Interface mutations in a nanobody directed against Cmr5

The starting design is a nanobody that rests its three binding loops, CDR1 to CDR3, against a largely helical face of Cmr5, a type III-B CRISPR-associated protein from the Terrabacteria group.

Target sequence: MASRQRTLEQERGNHAWQKVSDIQDKSFRTEYRALVRKLPSHIMLTGLGQTLAFLQAKAGSGSNEHHALERHLSEWVVQELTGKALKESGYSSLLLWILNAQRTTDDYRRATSETLAYVAWLKRFAEALIPENSL

Starting nanobody: QVQLVESGGGLVQAGGSLRLSCAASGFTALFVAIWWYRQAPGKEREWVAAINLNLDKTWYADSVKGRFTISRDNAKNTVYLQMNSLKPEDTAVYYCNVRLFDLDDPDRDYWGQGTQVTVSA

Modelled complex:
Amino acid sequence: MASRQRTLEQERGNHAWQKVSDIQDKSFRTEYRALVRKLPSHIMLTGLGQTLAFLQAKAGSGSNEHHALERHLSEWVVQELTGKALKESGYSSLLLWILNAQRTTDDYRRATSETLAYVAWLKRFAEALIPENSL
Amino acid sequence: QVQLVESGGGLVQAGGSLRLSCAASGFTALFVAIWWYRQAPGKEREWVAAINLNLDKTWYADSVKGRFTISRDNAKNTVYLQMNSLKPEDTAVYYCNVRLFDLDDPDRDYWGQGTQVTVSA
């Protein structure tokens, strides 16, 4: 019988499995794999806020791996932090959520922890589901 | 103990069909993907098709899209690769690969011994 922590971890995995599976049909799938593999280190070295800003800047207005990863993070993490789907949360992105003036240090810590836990599943599945360079 | 048994290979004329089976047993995991790979003589092993068993989602290499279909039976012990409109370039040893993911365990993957598919002109 699953514990509450195992149930949450399973939900992270379920969401990540779906999102990475959706990337399989995208022209930028190998770039997505490479990006998500680097993301945990980027977060640990530069912080969540700078990492999210980096993703948004690189995404621009295009359909690319930076945009996709930014959307994957925002959709899952804002939902876990607020209890509402992203579009119902009042925020368009995780970056905007953490930049709100009312965020506390604990809010930032929770957002970082949840992002790292979710990215671990994205990375794990991207490495398994997206073949490297053999198209 | 994980066991993978491929079957269904053989000799077929171009334009024909074969159905490969991968009987996979002896595992429990939260997330399971099953892959078909192939390897022609003198070439590197290449990915052909895969199924995400949790979501019943499938995807295919461009070279086989529209010709090959991956499926599974309702008992979830066997995965099939239906190969239609076969071409000589499909000639290869076909391998089943099971990839397993769990909460606290490292990723595990297992390979079968392969089944030969030969497509004559």

All structures and changes in binding described here are computed, and none is confirmed by measurement. Numbering is sequential along each chain and follows no antibody scheme.

At the outset, the binder's Ala33, Asn52, Leu55 and Phe101 gather around target Trp17. Binder Phe31 lies against target Gly13, Asn14, Trp121 and Phe125, while binder Asp107 forms a salt bridge with target Arg124. Each new design is made from, and compared with, the best so far, called the incumbent.

The first design, Asn54Val in CDR2, is a poorer predicted binder. Asn54 has no steady contact with the target, and the mutant cannot be placed reliably, so contacts do not explain the loss. A branched valine may suit the loop's backbone less well.

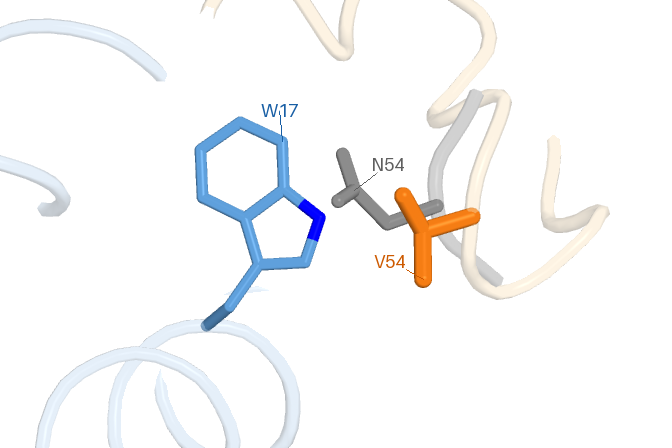
Asn54Val near target Trp17, with the old side chain in gray, the new one in orange and the target in blue. In every panel, a dashed line is a polar contact in that particular model; the description keeps to bonds found in a majority of the models.

Asp107Tyr, in CDR3, is predicted to diminish binding. The mutation removes the charge that pairs with target Arg124, and no dependable pose emerges. A neutral ring seems a poor substitute for that salt bridge.

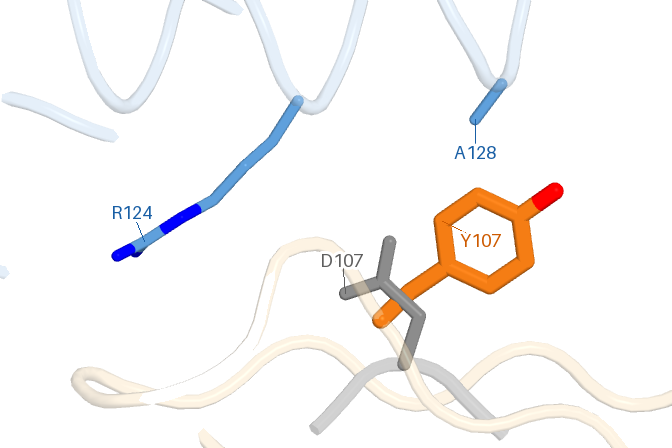
Asp107Tyr with target Arg124 and Ala128.

With Val32Thr + Asn52Trp, in CDR1 and CDR2, the modelled interface improves, and this design becomes the incumbent. Asn52 touches and hydrogen-bonds to target Trp17, whereas Trp52 spreads across Trp17, Val20, Ser21, Gln24 and Leu129. Thr32 only grazes Trp17, where valine makes no steady contact. Binder Phe101 and Leu103 gain target Leu129 and Gln10 respectively, while binder Ala33 loses Trp17. The broad indole ring is a plausible source of the gain, but the two mutations are not separated here.

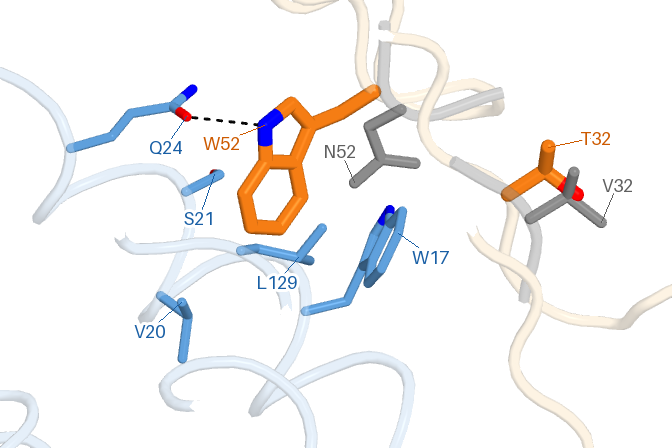
Val32Thr + Asn52Trp with target Trp17, Val20, Ser21, Gln24 and Leu129.

Trp59His, in CDR2, is predicted to boost binding and is carried forward. Tryptophan hydrogen-bonds to target Gln24 and lies against it and Pro131. Histidine still touches Gln24 but now meets and hydrogen-bonds to Asp25, suggesting that a smaller polar ring suits this acidic edge. Binder Ala33 and Leu55 also recover contact with target Trp17 and Gln18 respectively.

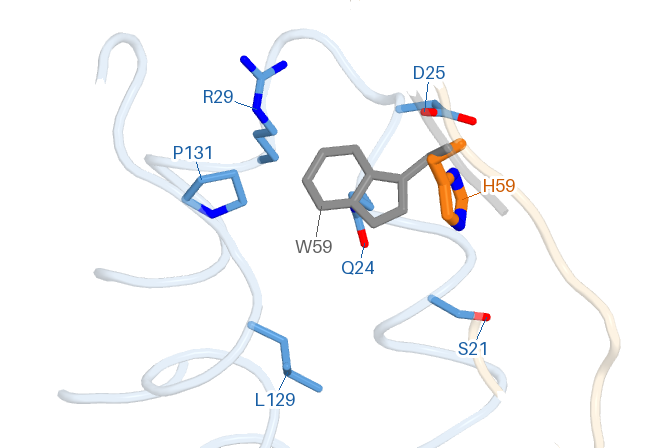
Trp59His with nearby target residues, including Gln24, Asp25 and Pro131.

Ala33Ile, in CDR1, makes the nanobody far less likely to bind, by the model. Alanine's methyl group sits against target Trp17, and the mutant has no convincing placement. There is probably too little room for isoleucine.

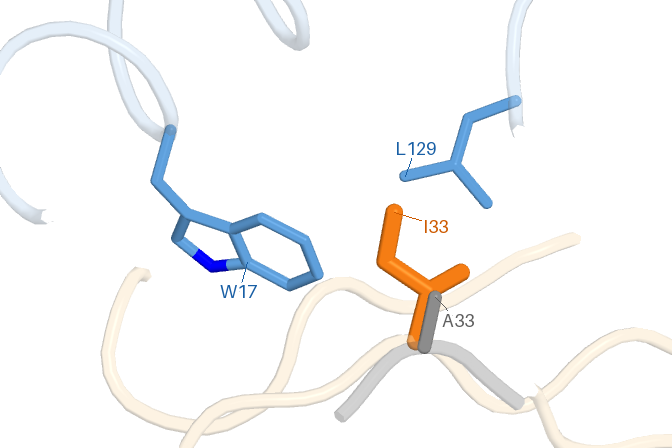
Ala33Ile with target Trp17 and Leu129.

The neighbouring mutation Thr32Phe is far inferior by the score. Threonine merely brushes target Trp17, so little direct contact is at stake, yet the pose becomes uncertain. The large ring may distort CDR1 or crowd the interface.

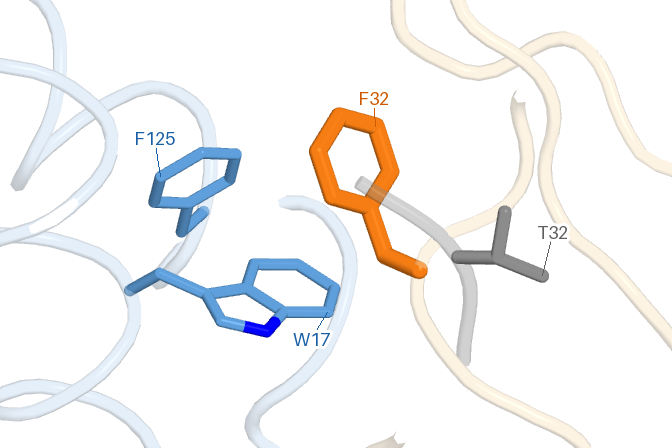
Thr32Phe with target Trp17 and Phe125.

Leu53Val, in CDR2, leaves predicted binding about the same, and the incumbent stays. Leu53 hydrogen-bonds to target Trp17 through the backbone, whereas Val53 has no lasting contact. Binder Trp47 also loses target Leu135. Neither interaction appears essential.

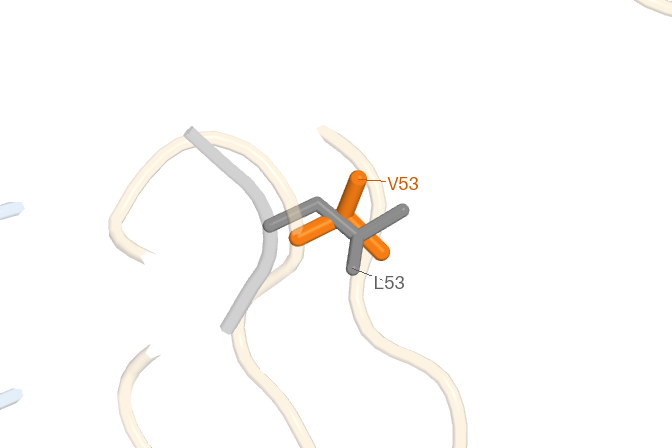
Leu53Val, with no target residue near enough to be drawn.

With Phe31Ile, in CDR1, the modelled interface deteriorates sharply. The incumbent's phenyl ring touches target Gly13, Asn14, Trp17, Trp121 and Phe125, while the mutant finds no reliable pose. Glycine leaves a hollow on a helix surface, and a flat ring probably fills this aromatic-lined one better than a branched chain.

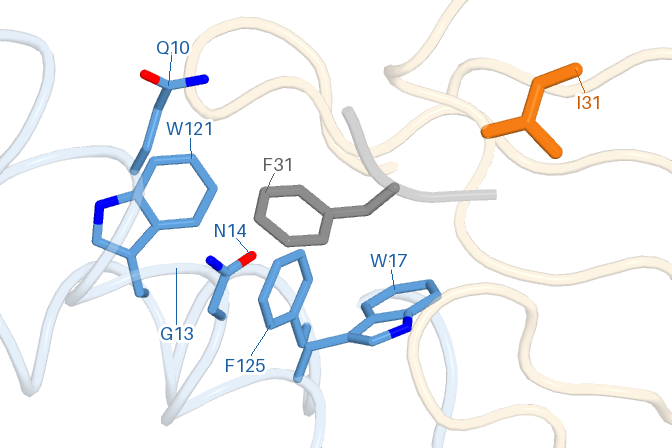
Phe31Ile with target Gln10, Gly13, Asn14, Trp17, Trp121 and Phe125.

Phe31Leu is also a much poorer predicted binder, with no trustworthy placement. Leucine is hydrophobic and branches further from the backbone than isoleucine, yet it too fails to replace the ring. Together the two designs suggest that this patch needs aromatic size and shape.

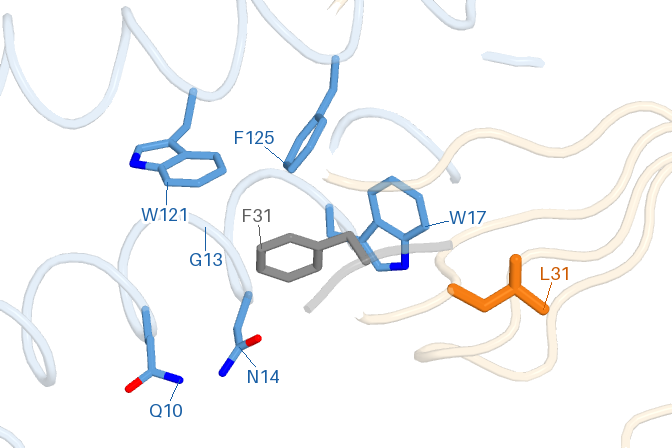
Phe31Leu with target Gln10, Gly13, Asn14, Trp17, Trp121 and Phe125.

Ala33Val is about level with the incumbent by the score and is not adopted. Valine keeps the contact with target Trp17 and adds Leu129, while binder Trp47 and Leu103 lose target Leu135 and Arg6 respectively. The space apparently accepts valine, though not the additional carbon of isoleucine.

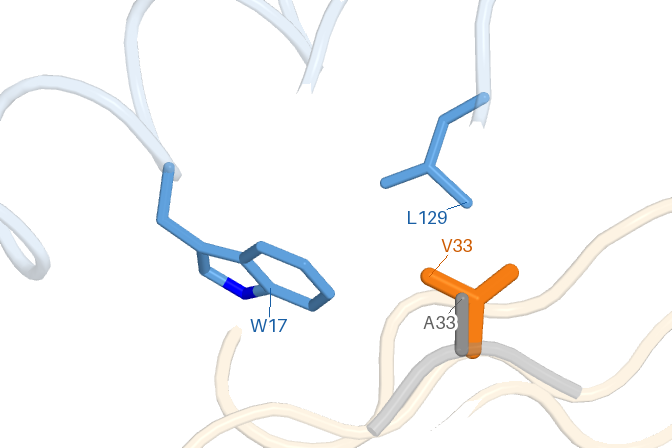
Ala33Val with target Trp17 and Leu129.

Ala33Lys is predicted to diminish binding greatly. A long, charged chain replaces the methyl group against target Trp17, and the complex can no longer be modelled with confidence. This fits a size limit, perhaps compounded by the cost of burying a charge.

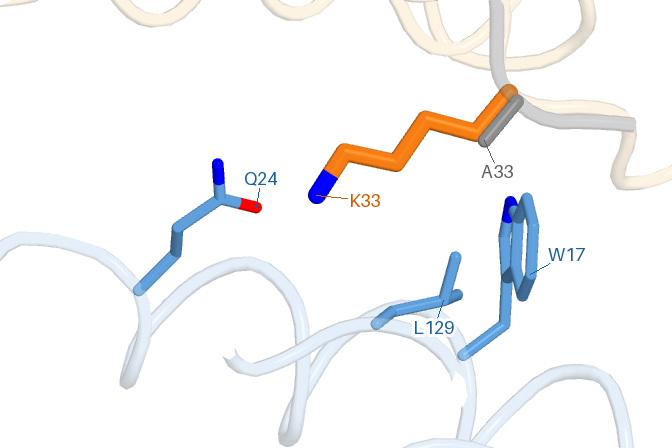
Ala33Lys with target Trp17, Gln24 and Leu129.

Trp52Ala, in CDR2, yields a design far less likely to bind, by the model. Alanine cannot span target Trp17, Val20, Ser21 and Leu129 as tryptophan does, and no secure pose remains. Because Thr32 is retained, this design points to the importance of Trp52 itself.

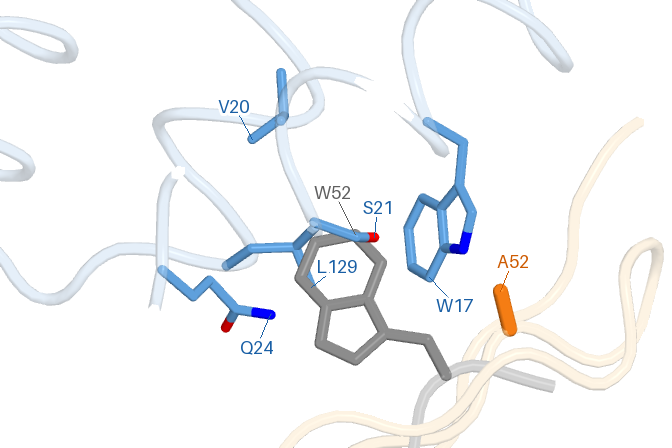
Trp52Ala with target Trp17, Val20, Ser21, Gln24 and Leu129.

Leu30Phe + Phe101Tyr, in CDR1 and CDR3, is markedly inferior by the score. In the incumbent, Leu30 touches target Gln10, and Phe101 nestles among target Trp17, Arg124, Phe125, Ala128 and Leu129. The double mutant's placement is uncertain. A hydroxyl in that mostly nonpolar pocket could be costly, as could extra bulk at position 30, but neither can be singled out.

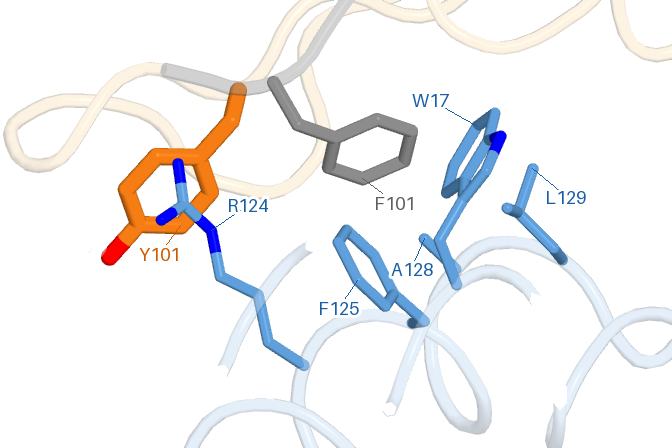
Phe101Tyr with target Trp17, Arg124, Phe125, Ala128 and Leu129.

Under Leu30Pro, the modelled interface deteriorates severely. The leucine that meets target Gln10 is gone, and the nanobody has no well-defined position on the target. Proline restricts the backbone and may displace the adjacent Phe31, although the contacts alone cannot show this.

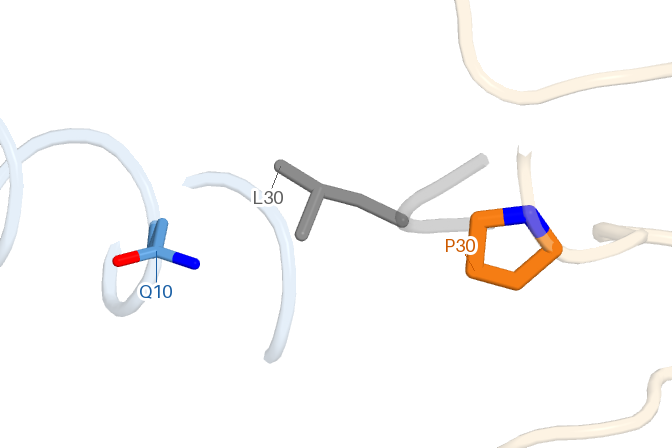
Leu30Pro with target Gln10.

Leu55Asn, in CDR2, gives a far poorer predicted binder. Leucine rests on target Trp17 and Gln18, whereas asparagine scarcely reaches Asn14. The whole nanobody shifts, and its Trp52 leaves target Val20 and Ser21 while gaining Phe125. Nonpolar packing at position 55 may therefore help hold the loop in register.

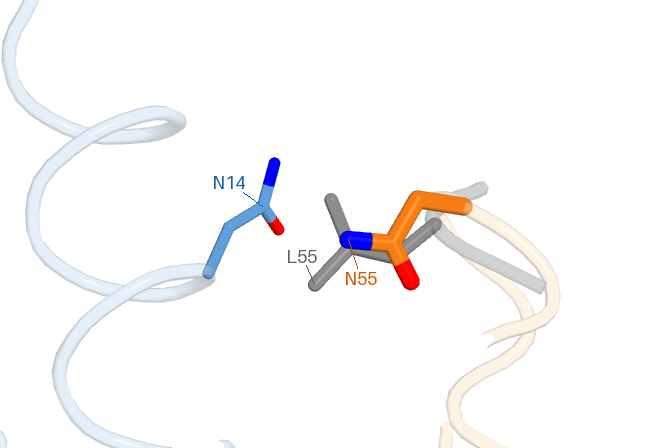
Leu55Asn with target Asn14.

Trp35Ala, in CDR1, is predicted to boost binding and becomes the incumbent. Tryptophan touches target Gln24, Leu129 and Pro131, while alanine makes no steady contact. Binder Ala33 now reaches Leu129, and binder Trp47 loses target Leu135. The contacts do not readily explain the gain, though removing bulk may let neighbouring residues settle more closely.

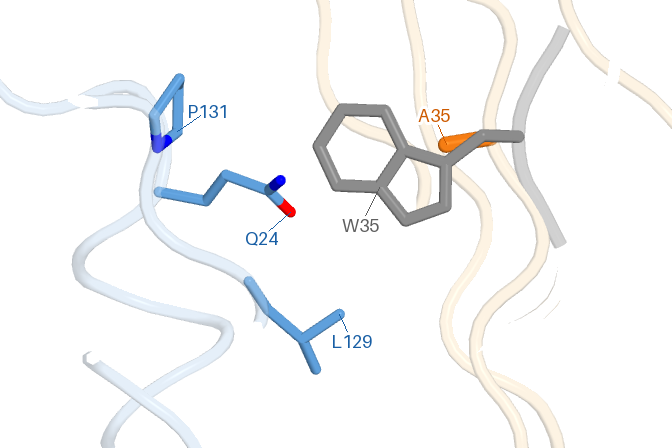
Trp35Ala with target Gln24, Leu129 and Pro131.

The best design overall thus carries Val32Thr + Trp35Ala + Asn52Trp + Trp59His. It is a far better predicted binder than the starting nanobody, and its interface is modelled with confidence.

Final nanobody: QVQLVESGGGLVQAGGSLRLSCAASGFTALFTAIAWYRQAPGKEREWVAAIWLNLDKTHYADSVKGRFTISRDNAKNTVYLQMNSLKPEDTAVYYCNVRLFDLDDPDRDYWGQGTQVTVSA

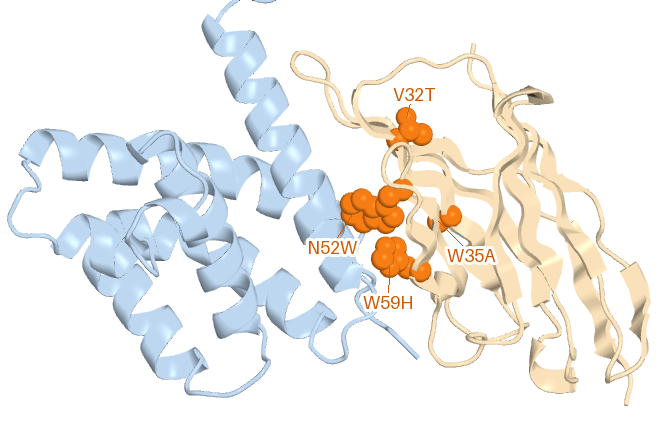
The whole final complex, with the target in pale blue, the binder in pale orange and the side chains that differ from the start as orange spheres.

The predictions favour a binder that encloses target Trp17 and the nearby Phe125 and Leu129 with well-fitted nonpolar groups. Three binder rings carry this core: Phe31 over target Gly13, Trp52 beside target Val20 and Ser21, and Phe101 against target Phe125 and Ala128. They are supported by a hydrophobic leucine at binder position 55 and a small residue, alanine or valine, at 33.

Around this core, the predictions favour polar partners, notably histidine at binder position 59 for target Asp25 and an acidic residue at 107 for target Arg124. The final model also pairs binder Lys57 with target Asp22 and binder Asp104 with target Arg6, though no mutation tests these salt bridges. At binder position 35, alanine is preferred to tryptophan despite touching less of the target. The changes to avoid in the binder, by the model, are aliphatic replacements for Phe31, truncation of Trp52, isoleucine or lysine at 33, phenylalanine at 32, proline at 30, valine at 54, asparagine at 55, tyrosine at 107, and the combination Leu30Phe + Phe101Tyr.